# Minibinder variants against a Chitinophagaceae DUF4286 family protein

Target, a DUF4286 family protein from Chitinophagaceae: MYIVVHHDIADTEDFWASAQRNLPRLPEGGVKRIVNLFPNQSMDKCTCVWEADSIENLDKYLREKVGDSSRESYYQINEATAVGLFG

Starting minibinder: MNKELLRMMKETLELIKEQHEDLMRRLEENRGTEKASMIKKLIQFAEQLMMNMRQLIAALADGSGSEKDLRIRYYGATVQVSILIDRIKRQ

All structures here were predicted, and the binding outcomes were computed from them rather than measured.

1. I72Y/R87H scored far below the starting design. On binder helix 3, Ile72 had nestled among the target's Thr12, Glu13, Trp16 and Met43, while Arg87 had hydrogen-bonded to the backbone of target Val35. The variant could not be placed reliably on the target. Tyrosine may have been too bulky for the first site, or histidine too short for the second, but this design did not separate the two.

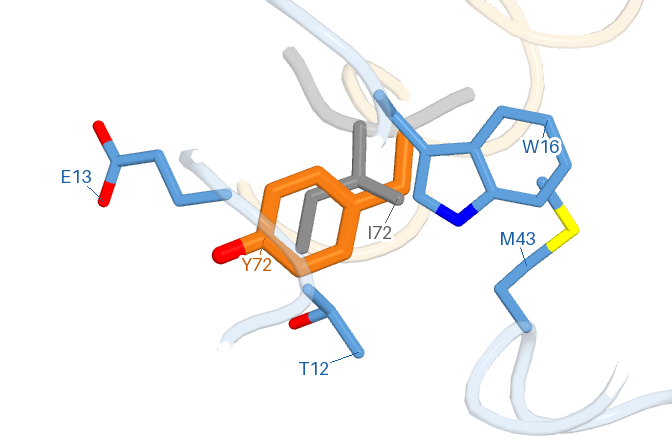
I72Y near target Thr12, Glu13, Trp16 and Met43, with the old side chain in gray, the new one in orange and target residues in blue. Each close-up shows one of several predicted models, with close polar atoms joined by dashes; the text counts only contacts that most of the models share.

2. With S82I, predicted affinity was much lower than for the start, which remained the running best. Binder Ser82, on helix 3, had only grazed the target's Leu23 and Pro24, and the isoleucine variant had no dependable binding geometry. Although those neighbours are nonpolar, there may have been too little room beside them for a larger, branched side chain.

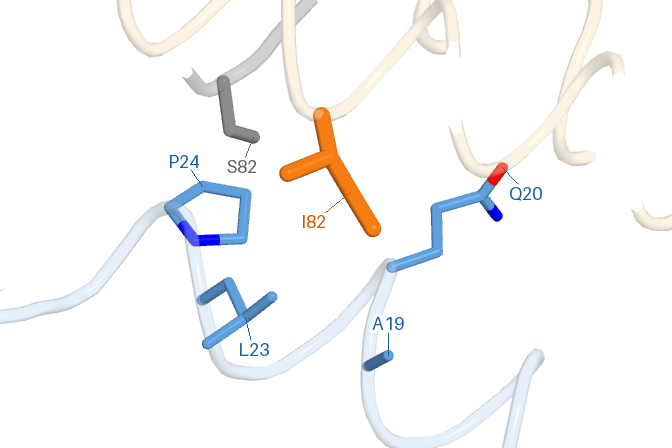
S82I with target Ala19, Gln20, Leu23 and Pro24.

3. I72M left predicted binding essentially unchanged. Binder Met72 still lay against target Thr12 and Trp16 but gave up Glu13 and Met43. Elsewhere, binder Gln80 gained packing and a backbone hydrogen bond with target Leu37, and binder Val79 traded target Trp16 for Ile34. A flexible aliphatic chain seemed acceptable here, perhaps because gains offset losses. Ile72 was retained.

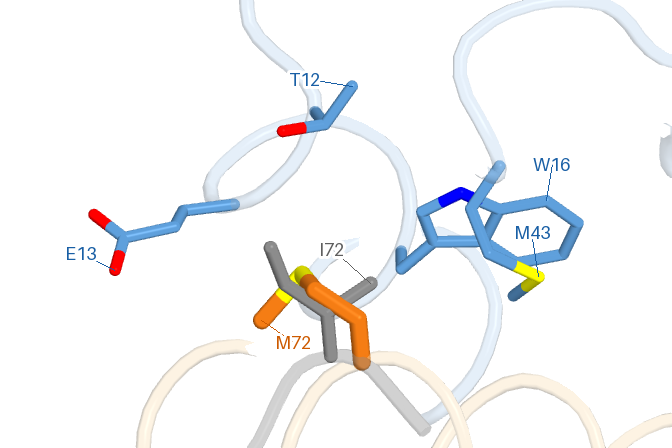
I72M beside target Thr12, Glu13, Trp16 and Met43.

4. K68E/I72W was predicted to destabilize the complex severely and was set aside. Binder Lys68, on helix 3, had rested against target Glu13, so glutamate there would bring two negative charges together. Tryptophan at binder position 72 would have to fit a double ring into the space isoleucine filled beside target Trp16. Either could have been responsible, and no trustworthy arrangement of the complex emerged to distinguish them.

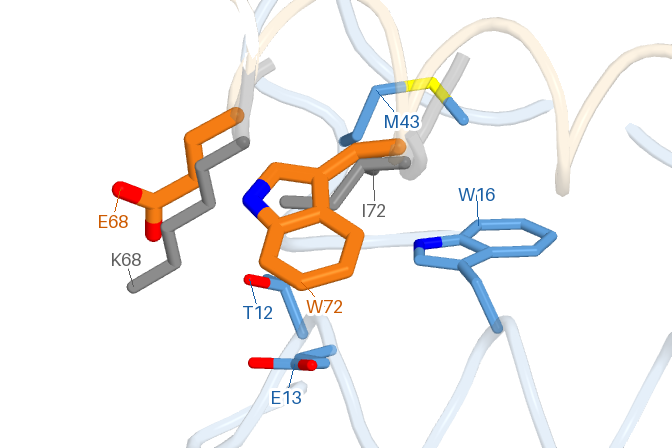
K68E/I72W with target Thr12, Glu13, Trp16 and Met43.

5. R87K improved predicted binding, and this design became the running best. Binder Lys87, near the end of helix 3, preserved arginine's hydrogen bond to the backbone of target Val35, and binder Val79 gained contact with target Gln20. The lysine also sat near the positive charge of target Arg33, which would normally be unfavorable. Its slimmer tip may have let the helix settle better, though the contacts did not clearly explain the gain.

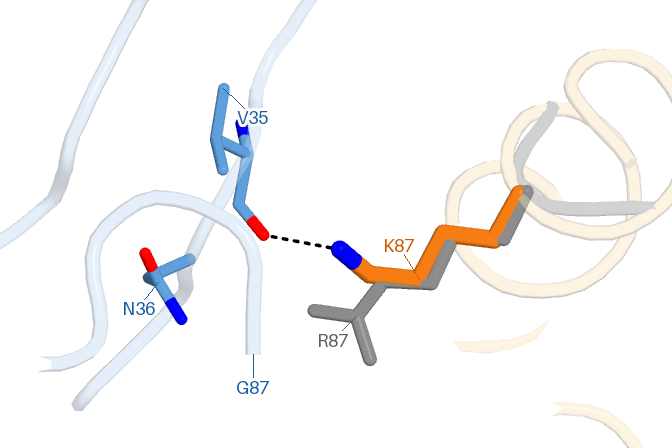
R87K alongside target Val35, Asn36 and Gly87.

6. For K41G/I83Y, predicted affinity was far lower than for the running best. Binder Ile83, on helix 3, had packed against target Ile34 and Leu37, whereas tyrosine only skimmed Ile34 and Val35, and binder Lys87 lost its hydrogen bond. On helix 2, Gly41 lacked lysine's faint contact with target Gly87, from which binder Met38 also parted. The ring may have fitted the target strand poorly, or glycine may have loosened its helix. Neither substitution was kept.

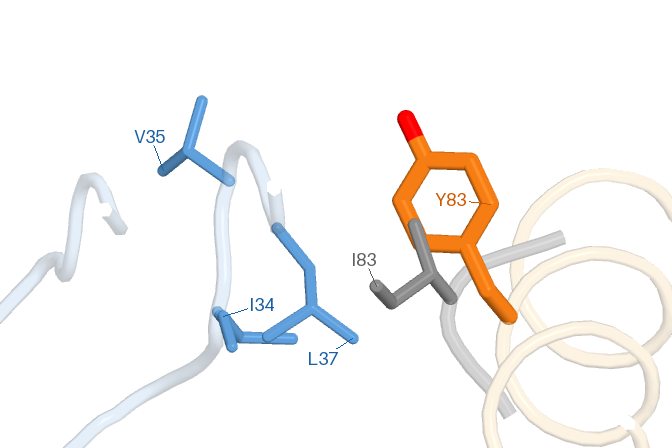
I83Y with target Ile34, Val35 and Leu37.

7. R73E/S82N scored above the running best, and both helix 3 substitutions were carried forward with R87K. Binder Arg73 had hydrogen-bonded to the backbone of target Gln41, while Glu73 merely brushed target Met43. Binder Asn82 lightly touched target Leu23 as well as Pro24. Between them, binder Gln80 gained packing and a backbone hydrogen bond with target Leu37, although binder Val79 left target Trp16 and binder Ile83 left Leu37. The benefit may have come from a small repositioning of the helix and could not be assigned to either substitution.

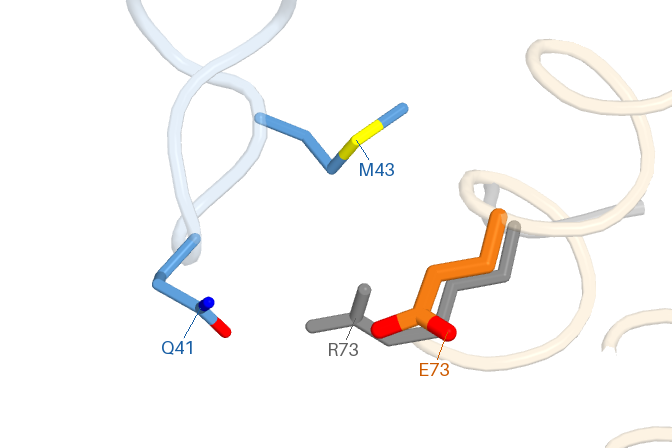
R73E near target Gln41 and Met43.

8. Q80L/D86Y sharply reduced predicted binding and was dropped. Binder Leu80 still touched target Leu37 but could not hydrogen-bond to its backbone as glutamine had. Further along helix 3, Tyr86 lay against target Arg33, where aspartate had formed a salt bridge. Binder Lys87 also lost its bond to target Val35. Packing alone seemed a poor replacement for these polar links, although the cost of each substitution was not isolated.

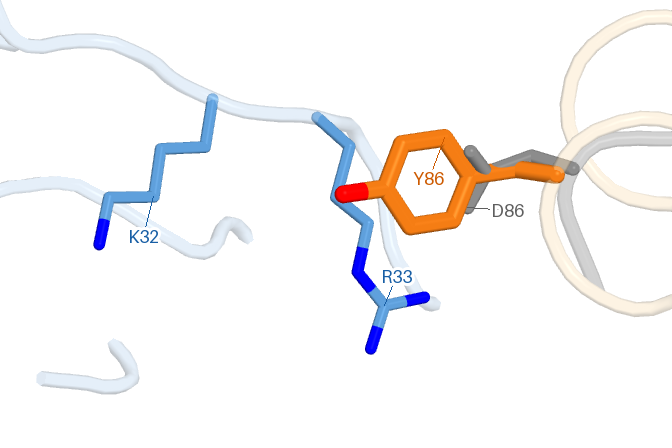
D86Y beside target Lys32 and Arg33.

9. Y75F/D86P scored far below the running best, which stayed in place. Binder Tyr75, on helix 3, had lain across target Trp16, Ala17 and Gln20, and phenylalanine removed only its hydroxyl. Proline at binder position 86 removed the charge that paired with target Arg33, and proline also tends to break helices. That made it the likelier cause on chemical grounds, but the modelled placement was too uncertain to check this.

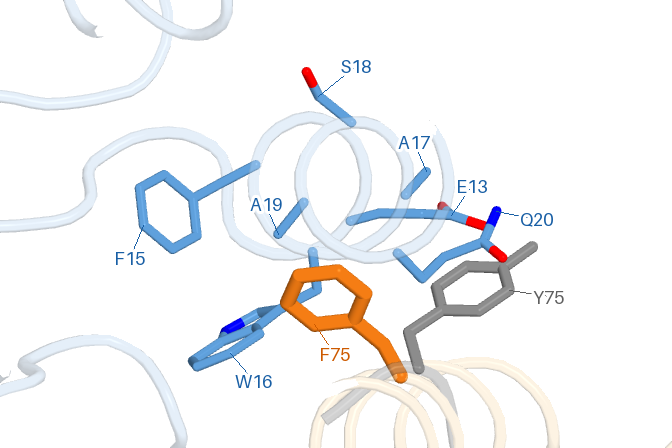
Y75F, with the variant laid onto the earlier design's pose, among target residues including Trp16, Ala17 and Gln20.

10. Q80F was predicted to destabilize the complex greatly, so Gln80 stayed. Binder Phe80 packed against target Leu37 and Pro39, and binder Ile83 regained contact with Leu37, but the hydrogen bond to the Leu37 backbone disappeared. As a single substitution, this showed the importance of position 80 more directly than design 8. Both results suggested that the backbone of this target strand needed a polar partner more than extra hydrophobic cover.

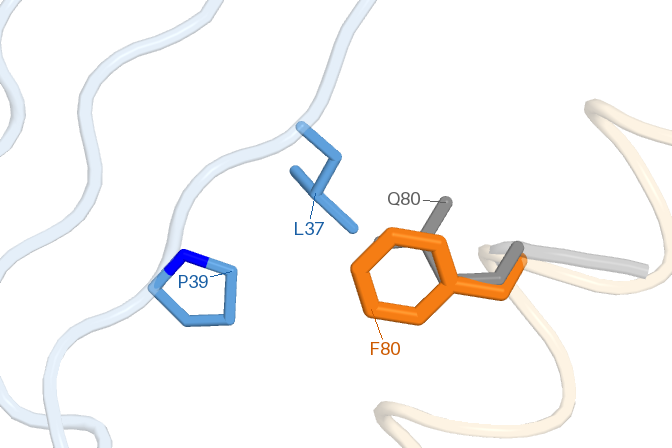
Q80F with target Leu37 and Pro39.

11. M38F made little difference to predicted affinity and was not adopted. On binder helix 2, Met38 had touched the target's last residue, Gly87, and the phenylalanine ring reached target Phe86 as well. Chain ends are often mobile, which might explain why additional packing against this one brought no clear benefit.

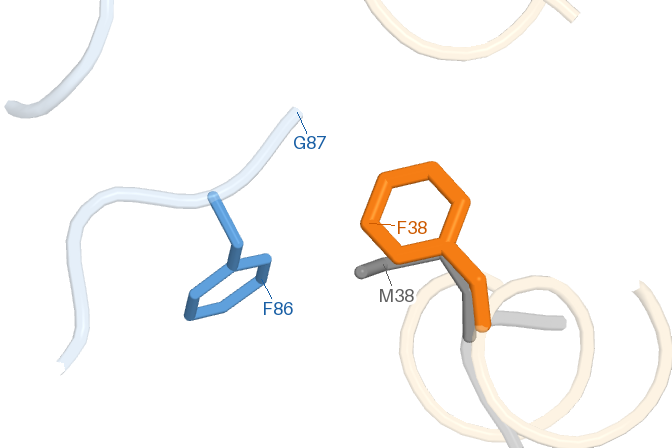
M38F next to target Phe86 and Gly87.

12. With I72Y alone, predicted binding was greatly reduced, and Ile72 was kept. Binder Tyr72 touched target Thr12 and Glu13 but no longer reached the hydrophobic Trp16 and Met43. Binder Lys68 lost its contact with target Glu13, and binder Arg71 lost its salt bridge to the same residue. Together with designs 1 and 4 and the tolerated methionine, this suggested that the site accepted aliphatic chains but could not seat a large, rigid ring.

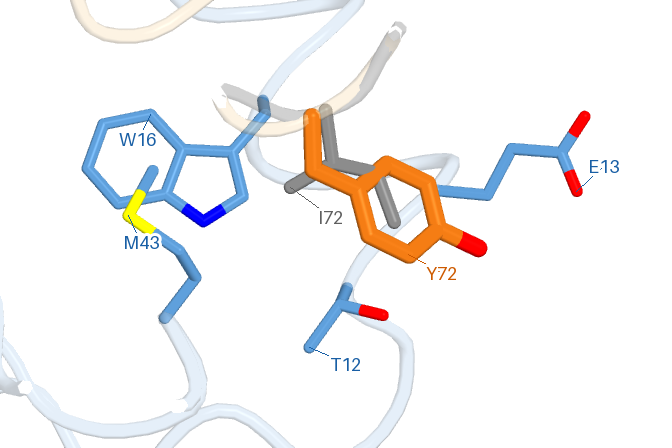
I72Y with target Thr12, Glu13, Trp16 and Met43.

13. E73F/R90E scored below the running best and was not carried forward. Binder Phe73 made fuller contact with target Met43. At the end of helix 3, Glu90 hardly reached target Arg33, against which arginine had packed despite their like charges. Reversing the charge thus created no new salt bridge, and the existing one from binder Asp86 was lost. Binder Val79 also moved from target Leu23 and Leu37 to Trp16, suggesting a shift of the helix that either substitution could have caused.

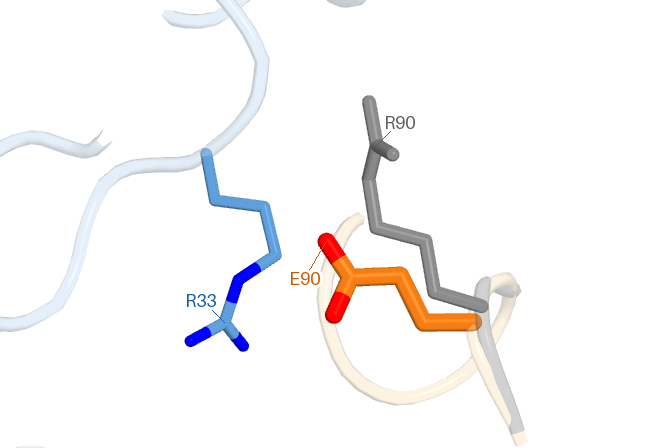
R90E near target Arg33, with the old binder laid onto the new pose.

14. Y75Q/G76A was predicted to stabilize the complex and became the running best. Binder Gln75 kept tyrosine's contacts with target Trp16, Ala17 and Gln20. Where Gly76 had made only glancing contact, binder Ala76 packed against Trp16, and binder Glu73 settled onto target Met43. The binder did lose the salt bridge from its Arg71 and the contact of its Val79 with target Gln20. Alanine may have filled a small gap and steadied helix 3, but its effect was not separated from that of glutamine.

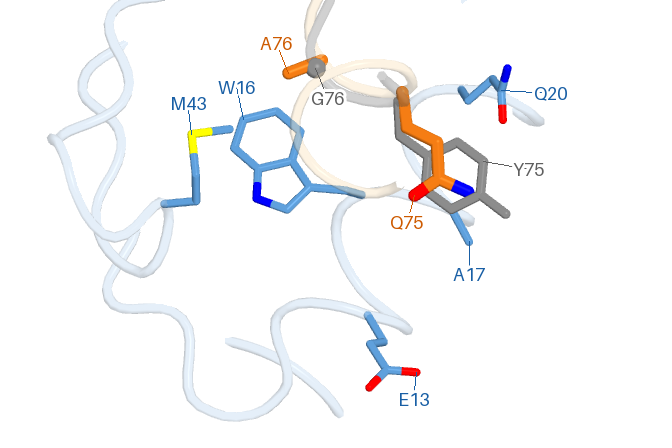
Y75Q/G76A with target Glu13, Trp16, Ala17, Gln20 and Met43.

15. E73R, which restored the starting residue, scored about level with the running best. Binder Arg73 lay against target Met43 just as glutamate had. Since opposite charges served about equally well, the contact in this background probably depended on the nonpolar stem common to both side chains. Glu73 remained.

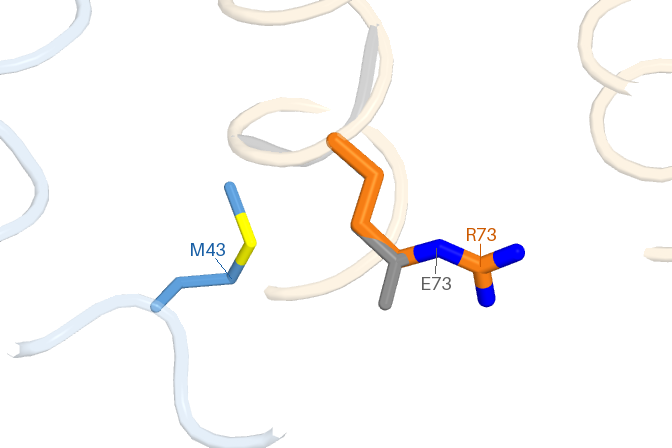
E73R beside target Met43.

16. With K87A/R90M, predicted affinity was lower, and the running best stood. Binder Lys87 had hydrogen-bonded to the backbones of target Val35 and Phe86 and touched Gly87, whereas alanine made no lasting contact. Binder Met90 still packed against target Arg33, but the salt bridge from binder Asp86 was lost. Any relief from removing positive charges near Arg33 was apparently outweighed by the missing polar contacts.

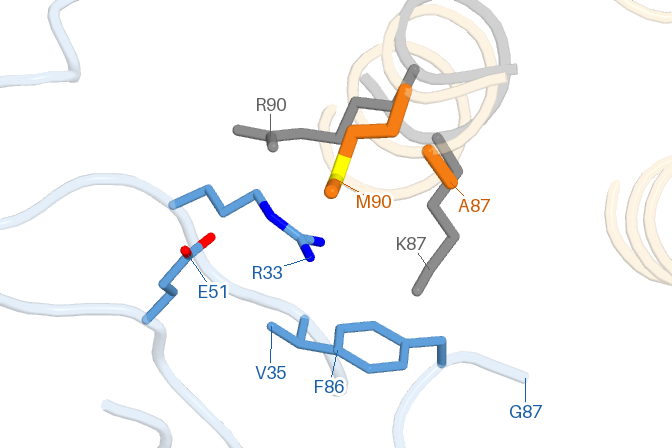
K87A/R90M with target Arg33, Val35, Glu51, Phe86 and Gly87.

17. E18M left predicted binding about the same and was not kept. Position 18 lay on binder helix 1, where neither glutamate nor methionine made a persistent contact with the target. Exchanging a charge for a hydrophobic chain presumably mattered little outside the interface.

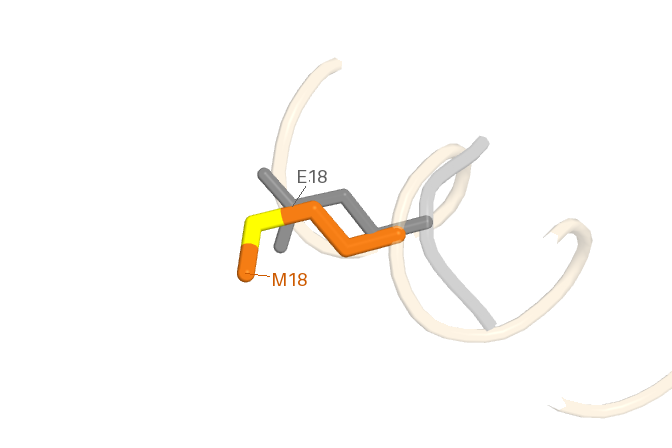
E18M, with no target residue close enough to be drawn.

The best design overall was design 14, which carried R73E/Y75Q/G76A/S82N/R87K. It scored far above the start, and its interface was predicted with confidence.

Final sequence: MNKELLRMMKETLELIKEQHEDLMRRLEENRGTEKASMIKKLIQFAEQLMMNMRQLIAALADGSGSEKDLRIEYQAATVQVNILIDKIKRQ

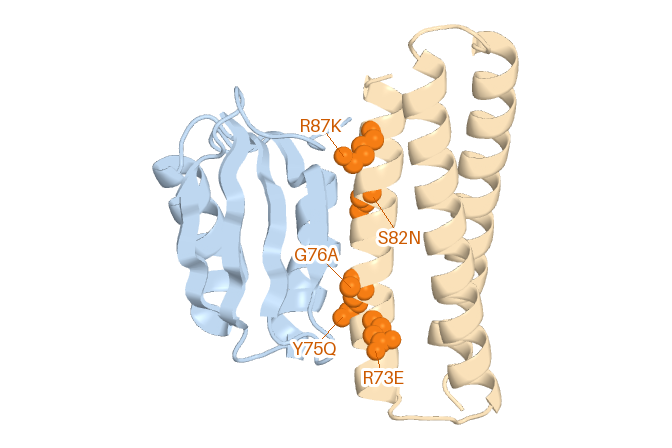
The whole final complex, with the target in pale blue, the binder in pale orange and side chains that differ from the start as orange spheres.

Against this target, the predictions favored an interface carried by binder helix 3, with Met38 and Lys41 of helix 2 touching target Phe86 at the edge. The centre suited compact nonpolar side chains: binder Ile72 against target Trp16 and Met43, Ala76 against target Trp16, Val79 against target Ala19, Leu23 and Leu37, and Ile83 against target Ile34 and Asn36. Glutamine served at binder position 75 alongside Ala76, position 82 suited a small polar residue, and position 73 accepted either charge.

The favored polar links joined binder Gln80 to the backbone of target Leu37, binder Lys87 to the backbones of target Val35 and Phe86, binder Asp86 to target Arg33, and binder Lys68 to target Glu13. Single substitutions argued against tyrosine at binder position 72, phenylalanine at 80 and isoleucine at 82. Paired substitutions also suggested, less directly, avoiding a large ring at 83, the loss of Asp86, a short side chain at 87, and the replacement of Arg90 merely because it sat near a like charge.